The target is a DUF1330 domain-containing protein from a Rhodospirillaceae bacterium.

Target sequence: MACGYYVVELDVKHPEMMPRYRELIGPTLATFEGDVLAASENITHLEGEPAPLSRAVIIRFPSAEQAVAWFRSDDYAEALSIRDKACISRSYVVEGM

Starting minibinder: MTEEEKEFVLRIVEETIKGQPEARIFRKEPNAFYVSVPGKIVIVVALESGKVKIYVFPLDENGNVKRIDEYEYTLREFKYSIAFILFV

This is the structural model for those sequences.
């Protein structure tokens, strides 16, 4: 079965909220087997508008369905609510080969 | 925590910072690993309980610490959380 990749770009607007987000997200990734492959502010914009936000994270899940299930889960809901208040974000899931 | 589990904790830290030129382990103790990354110092402690305690020292523009953030995880939670703690 092909993996799923959750790709998110974010700008942190309220850094004081991020410790709680970090605390909450980890157990949810453990439950859904989300493995962080990239987390960096070192982004080279090559083409296309809009330009990337300041930070990108790529998380691999066992499938695209599992990635979406994680994102929509009750497990992740509190962490997601905090992130939405703390950050401007753009995200999507890509099915792997 | 067993010696095998402490080795696992170290291996996870090493793999997480691999390929990150501004991240390094700058001190190792039998049960604690001291990590420098951009903007913070992180201490990863293998507890006698079998859990992993993480202390995060965010650095301001002058290198000063204004607060300490703390996390405590099972080994499995630690494996999936550490990249977020270090880099997000």
């Amino acid at each position: 079965m092909a993996c799923g990749y959750y790709v998110v770009e974010l700008d942190v607007k309220h850094p004081e909220m991020m410790p709680r987000y970090r605390e909450l997200i980890g157990p949810t990734l453990a439950t859904f087997e989300g493995d962080v492959l990239a987390a960096s502010e070192n982004i080279t914009h090559l083409e296309g508008e809009p330009a990337p936000l300041s930070r990108a994270v790529i998380i691999r899940f066992p499938s695209a369905e599992q990635a979406v299930a994680w994102f929509r889960s009750d497990d992740y809901a509190e962490a997601l609510s905090i992130r939405d208040k703390a950050c401007i974000s753009r995200s999507y899931v890509v099915e792997g080969m | 925590m067993t010696e095998e589990e402490k080795e696992f904790v170290l291996r996870i830290v090493e793999e997480t910072i691999k390929g990150q030129p501004e991240a390094r382990i700058f001190r190792k103790e039998p049960n604690a690993f001291y990590v420098s990354v951009p903007g913070k110092i992180v201490i990863v402690v293998a507890l006698e309980s079998g859990k992993v305690k993480i202390y995060v020292f965010p650095l301001d523009e002058n290198g000063n610490v204004k607060r300490i953030d703390e996390y405590e995880y099972t080994l499995r939670e630690f494996k999936y959380s550490i990249a977020f703690i270090l880099f997000v």

Every structure and every change in binding described here is computed, not measured.

## K40W

Should K40W be avoided? No, it is predicted to boost binding. On the binder's third strand, K40 holds a positive charge close to the target's R22, whereas tryptophan rests against that arginine. The gain plausibly comes from trading repulsion for a broad ring suited to arginine's flat, charged end. W40 joins the parent sequence, the best design so far.

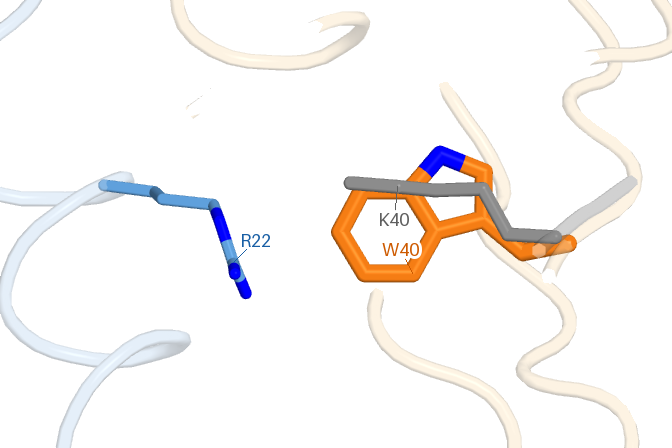
K40W beside the target's R22, with the old side chain gray, the new one orange and the target residue blue. Only one of the repeated predictions is pictured each time, with dashes for its possible hydrogen bonds; some don't hold up in repeat predictions, and the text doesn't count them.

## E77K, A83V and F84L

Would you expect the mutant with E77K, A83V and F84L to keep, gain or lose binding? It is predicted to lose a great deal. In the parent sequence, these residues of the second helix all meet the target: E77 at P27, A83 at V36, and F84 at Y21, R22 and I25. The mutant cannot be placed reliably on the target, so there are no new contacts to show which edit does the harm. None is kept.

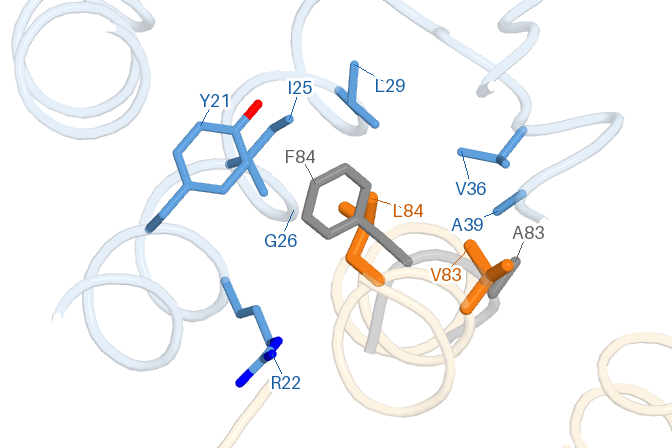
F84L and A83V, with target residues including Y21, I25 and V36.

## Y80H

Judge the Y80H mutant: does binding drop? Yes, in the prediction it does. Y80, on the binder's second helix, lies across the target's L29, A30, E33, G34 and D35. Histidine stays against L29, A30 and E33, and forms hydrogen bonds to D35 and the G34 backbone. These apparently do not repay the loss of tyrosine's larger ring, and Y80 stays.

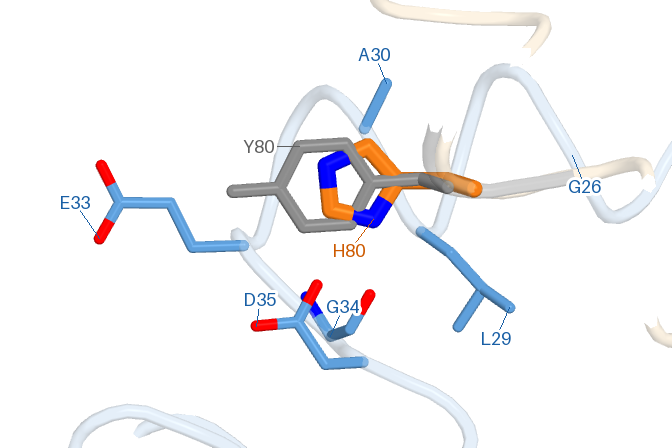
Y80H, with target residues including L29, A30, G34 and D35.

## W40Q

Is the W40Q mutant going to bind the target worse? Yes, it is expected to. Glutamine finds no lasting contact where tryptophan leans on the target's R22, and the binder's F84 loses touch with R22 as well. Glutamine is uncharged, so the result suggests that tryptophan contributes useful packing beyond relieving repulsion. We keep W40.

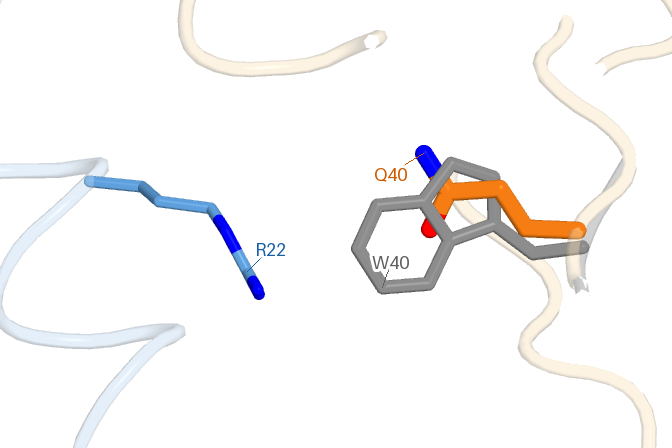
W40Q beside the target's R22.

## R76K, Y80I and F84L

Should the combination of R76K, Y80I and F84L be avoided? Yes, predicted binding drops sharply. On the binder's second helix, K76 lacks arginine's salt bridge to the target's E33, and I80 reaches only the target's L29 and A30. L84 keeps the target's I25 but exchanges Y21 and R22 for V36 and V57. The binder's W40, A83 and V88 also lose packing. Smaller side chains may fit this surface poorly, though no single edit can be blamed, and all are discarded.

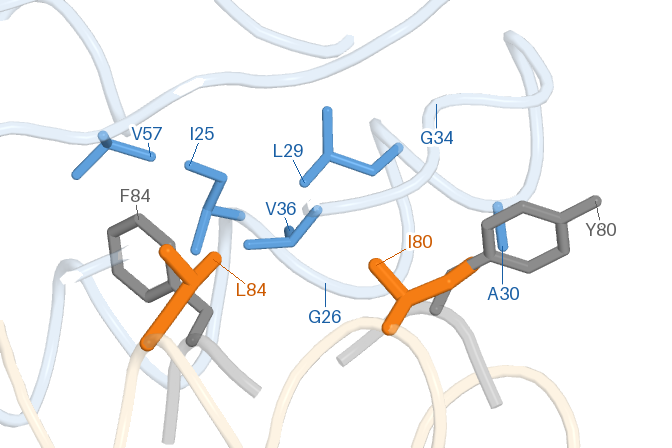
Y80I and F84L, with target residues including I25, L29, A30 and V57.

## A83K

Can anyone tell me whether the A83K mutant is expected to keep, gain or lose binding? It is likely to keep it. Like alanine, lysine touches the target's V36, and it adds a hydrogen bond to that backbone and a salt bridge to neighboring D35. Meanwhile, the binder's Y71 loses its hydrogen bond to the target's P19, and the binder's F87 leaves the target's A39. Gains and losses may cancel, and the parent sequence retains A83.

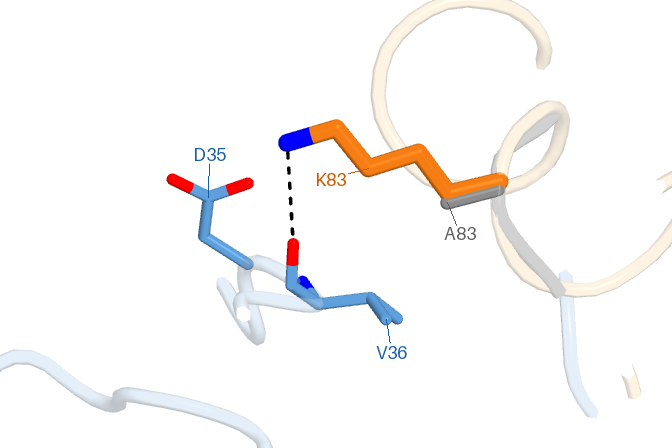
A83K with the target's D35 and V36.

## W40F

Consider the W40F mutant: does binding drop? Yes, modelled binding falls. Phenylalanine fails to hold tryptophan's contact with the target's R22. The binder's F84 and I85 also leave that arginine, although F84 picks up the target's L29, V57 and I59. Being aromatic seems insufficient here, perhaps because it takes tryptophan's larger ring system to reach R22. W40 remains.

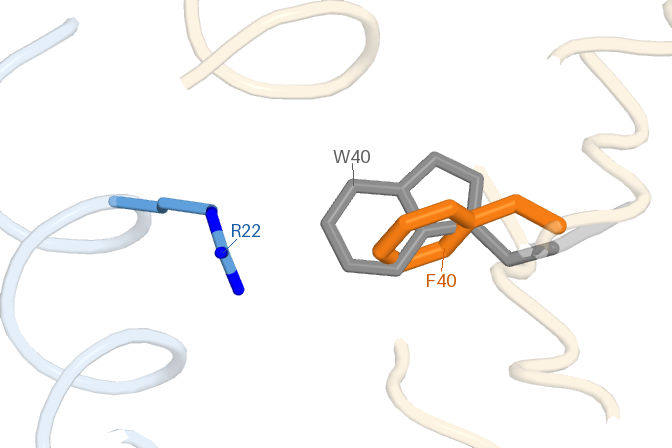
W40F beside the target's R22.

## V88D

Will the V88D mutant bind worse? Yes, far worse, according to the prediction. V88, the binder's last residue, hydrogen-bonds through its backbone to the target's R22 and R55, and sits against the target's V57. Aspartate might look attractive near arginines, yet no dependable bound arrangement emerges. One possible reason is the cost of placing a charge against a nonpolar patch. We keep V88.

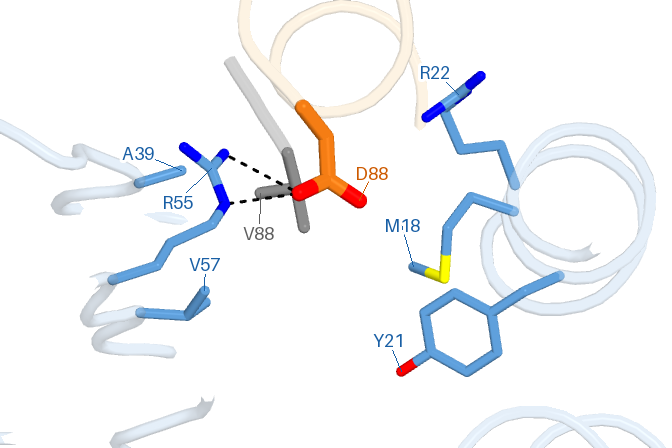
V88D, with target residues including R22, R55 and V57.

## Y73F

Should we steer clear of Y73F? No, it raises predicted binding. On the binder's fifth strand, tyrosine touches the target's P27, while phenylalanine touches both E23 and P27. Elsewhere, the binder's F84 trades the target's R22 for L29 and I59, its R76 trades the salt bridge with E33 for packing against A30, and its V88 leaves the target's V57. Removing the hydroxyl may let the interface settle into better nonpolar contact. F73 enters the parent sequence.

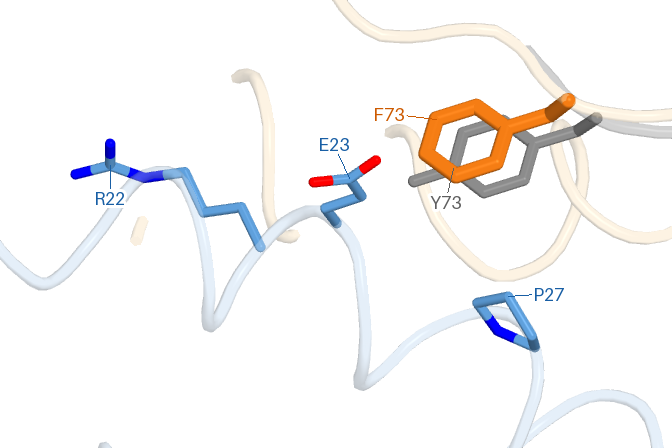
Y73F with the target's R22, E23 and P27.

## I68V

What do you expect of the I68V mutant: binding kept, gained or lost? The prediction is that it is kept. Position 68 lies in a binder loop, and neither side chain makes lasting contact with the target, so trimming a methyl group presumably matters little. The edit is not carried forward.

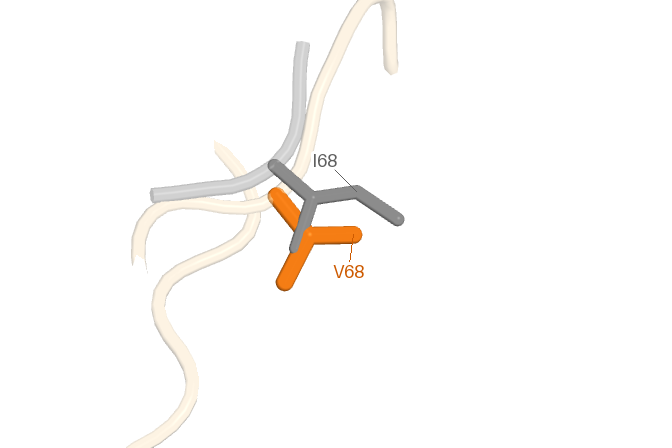
I68V, with no target residue near enough to draw.

## E3L, E77Q and Y80K

Judge the mutant with E3L, E77Q and Y80K: does binding drop? Yes, it is computed to drop. Position 3, in the binder's first helix, engages the target in neither form, and Q77 preserves the contact with the target's P27. K80 gives up the target's E33 but gains a salt bridge to D35 and a hydrogen bond to the G34 backbone. A flexible chain may be a poor substitute for tyrosine's ring, though the accompanying edits leave that uncertain. None is adopted.

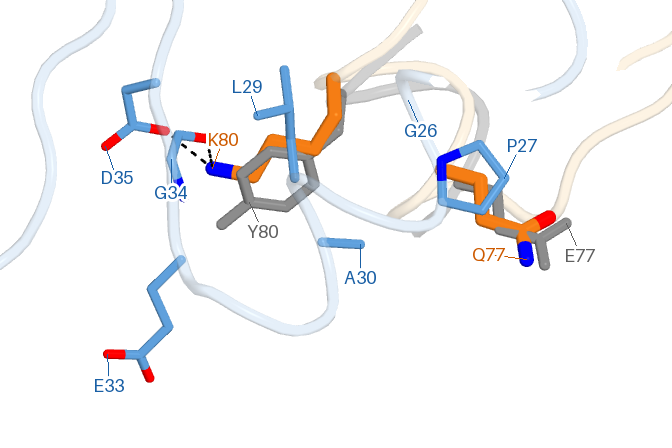
Y80K and E77Q, with target residues including P27, G34 and D35.

## T2S

Is the T2S mutant going to bind worse? No, it is predicted to bind about equally. Threonine and serine are both small and polar, and in this loop at the start of the binder neither has a steady partner on the target. The parent sequence keeps T2.

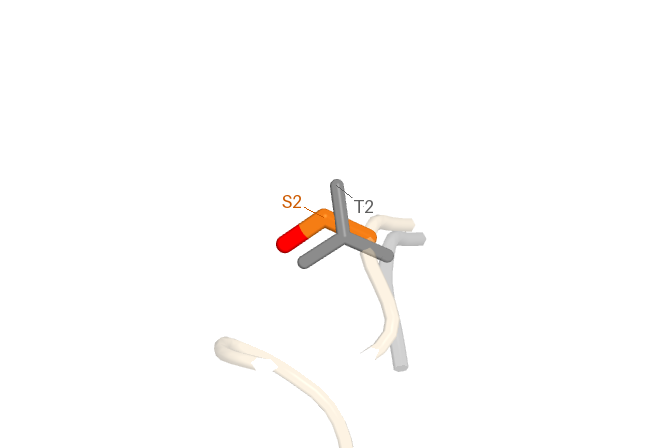
T2S, with no target residue close enough to show.

## N31D, F73Y and Y80F

Should N31D, F73Y and Y80F together be avoided? Yes, expected binding declines. Binder loop position 31 stays out of contact. Y73 exchanges packing against the target's E23 and P27 for a hydrogen bond to the R22 backbone, and F80 loses the target's G26. The binder's R76 regains its salt bridge, while its F84 leaves the target's I59. Undoing Y73F probably contributes, so we cannot judge Y80F by itself. The parent sequence stands.

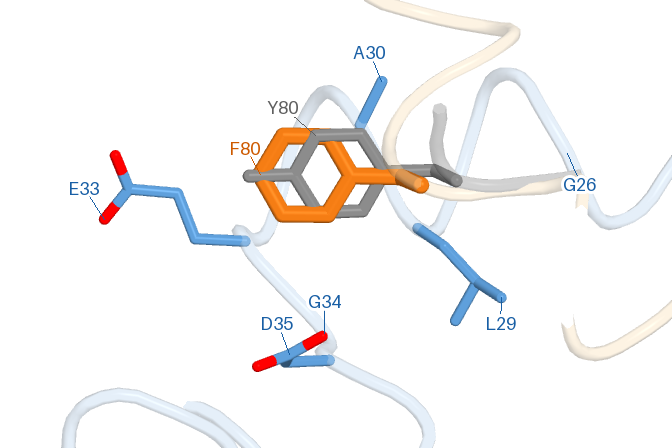
Y80F, with target residues including G26, L29, A30 and E33.

## Y71L, F73Y and A83Q

Who can say whether the mutant with Y71L, F73Y and A83Q will keep, gain or lose binding? A large loss is predicted. In the parent sequence, Y71 and F73 on the fifth strand together cover the target's P19, R22, E23 and P27, while A83 meets the target's V36. Disturbing both rings could be costly, but the mutant's placement is too uncertain for contacts to explain the result. These edits are dropped.

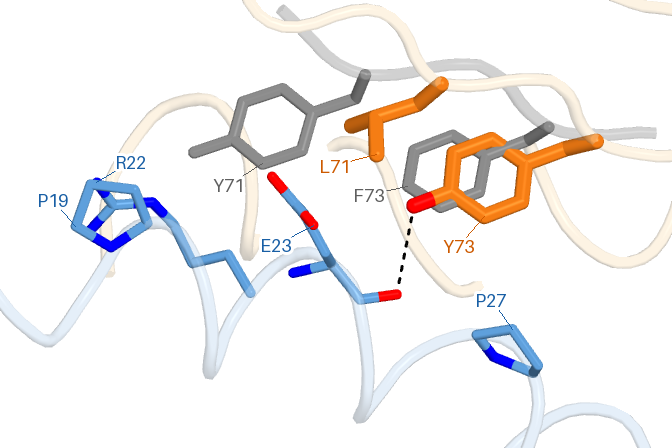
F73Y and Y71L with the target's P19, R22, E23 and P27.

## F84Y

Weigh up the F84Y mutant: does binding drop? No, it holds steady in the prediction. The binder's F84 nestles among the target's Y21, I25, L29, V36 and I59. Tyrosine keeps all of these and adds V57. This largely nonpolar pocket seems to accommodate the hydroxyl without rewarding it, and F84 stays.

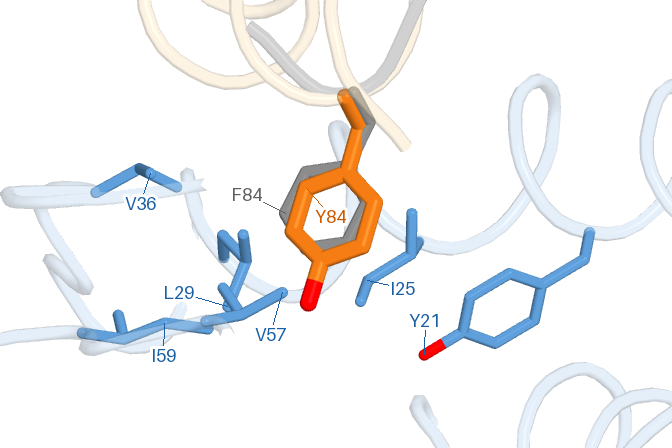
F84Y among the target's Y21, I25, L29, V36, V57 and I59.

## D69G, F84Y and V88L

Is the mutant with D69G, F84Y and V88L going to bind worse? Yes, it is modelled to bind much worse. On the binder's fifth strand, G69 loses aspartate's contact with the target's P19, while Y71 and F73 lose the target's P19 and E23, respectively. L88 keeps the backbone hydrogen bond to the target's R22 but not to R55. Y84 sits as it does when tried alone, which points toward the other edits or their combination; glycine may loosen the strand. None is retained.

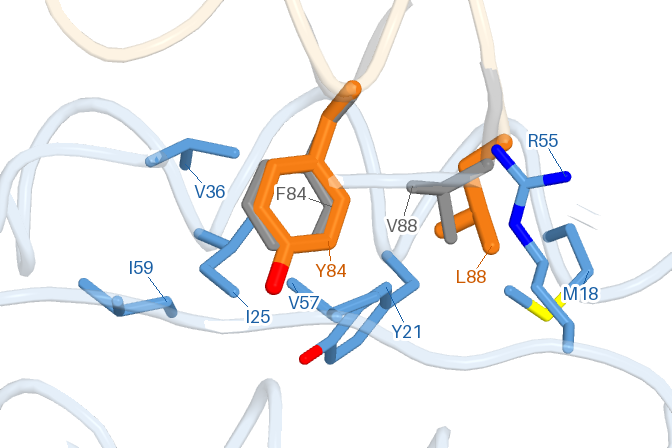
F84Y and V88L, with target residues including Y21, R55 and V57.

## W40R, F73Y and V88L

Should we avoid combining W40R, F73Y and V88L? Yes, predicted binding drops. R40 replaces tryptophan's packing with a positive charge beside the target's R22, and Y73 trades the target's E23 for a hydrogen bond to the R22 backbone. L88 keeps its backbone hydrogen bonds and reaches the target's M18 and Y21. Renewed repulsion and the restored hydroxyl are plausible causes, while leucine's own effect remains unknown. The parent sequence is unchanged.

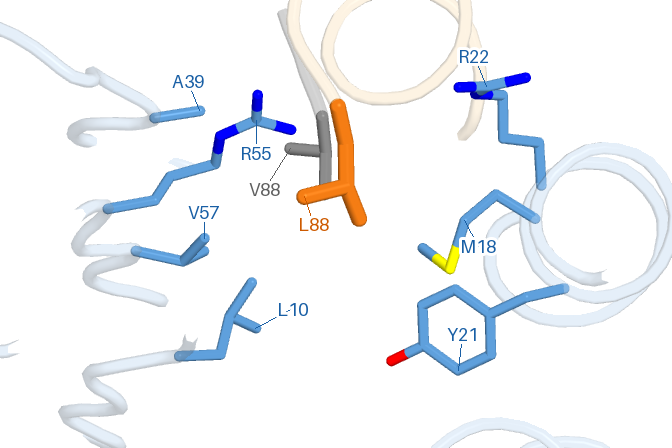
V88L, with target residues including M18, Y21, R22 and R55.

## I12V, Q20N and R67G

Would you expect the mutant with I12V, Q20N and R67G to keep, gain or lose binding? It is predicted to gain. Position 12, in the binder's first helix, has no lasting target contact before or after. In the binder's loops, N20 gives up a glancing touch on the target's A39, and G67 removes a positive charge near the target's R22. With no new contact appearing, relief of repulsion is a reasonable guess, but R67G is not tested alone. All three edits are carried forward.

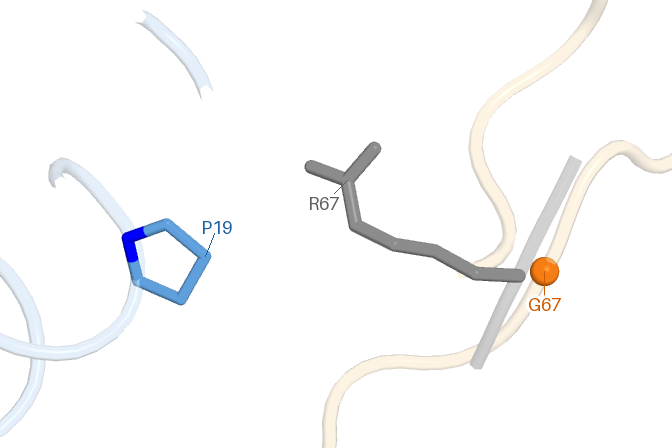
R67G with the target's P19.

## What does this target want?

The best design carries I12V, Q20N, K40W, R67G and Y73F, and is predicted to bind far better than the starting minibinder, with a confidently modelled interface.

Final sequence: MTEEEKEFVLRVVEETIKGNPEARIFRKEPNAFYVSVPGWIVIVVALESGKVKIYVFPLDENGNVKGIDEYEFTLREFKYSIAFILFV

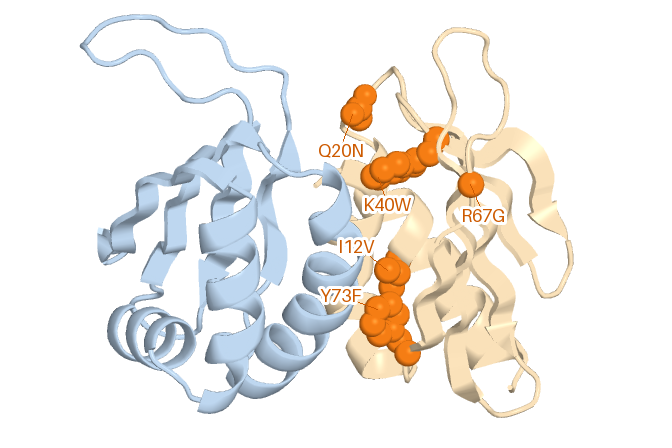
The whole final complex, with the target pale blue, the binder pale orange and the side chains that differ from the start as orange spheres.

The predictions favor aromatic side chains on the binder's strands, facing the target's helical stretch from P19 to P27. Tryptophan at binder position 40 meets the target's R22 and does better than lysine, glutamine or phenylalanine. Position 73 prefers phenylalanine to tyrosine. The binder's D69 and Y71 also cover this stretch and seem worth preserving, although they are changed only alongside other edits.

On the binder's second helix, the predictions favor tyrosine at 80, spread over the target's surface around L29 and A30, and phenylalanine or tyrosine at 84, in the pocket around the target's I25 and V36. Alanine suffices at 83. At the binder's end, valine suits position 88, where the backbone bonds to the target's R22 and R55.

They argue against aspartate at binder position 88 and against positive charge near the target's R22. They also give little reason to chase polar contacts at the expense of ring packing: mutants with new hydrogen bonds or salt bridges around the target's D35 at best match their parent sequence in predicted binding.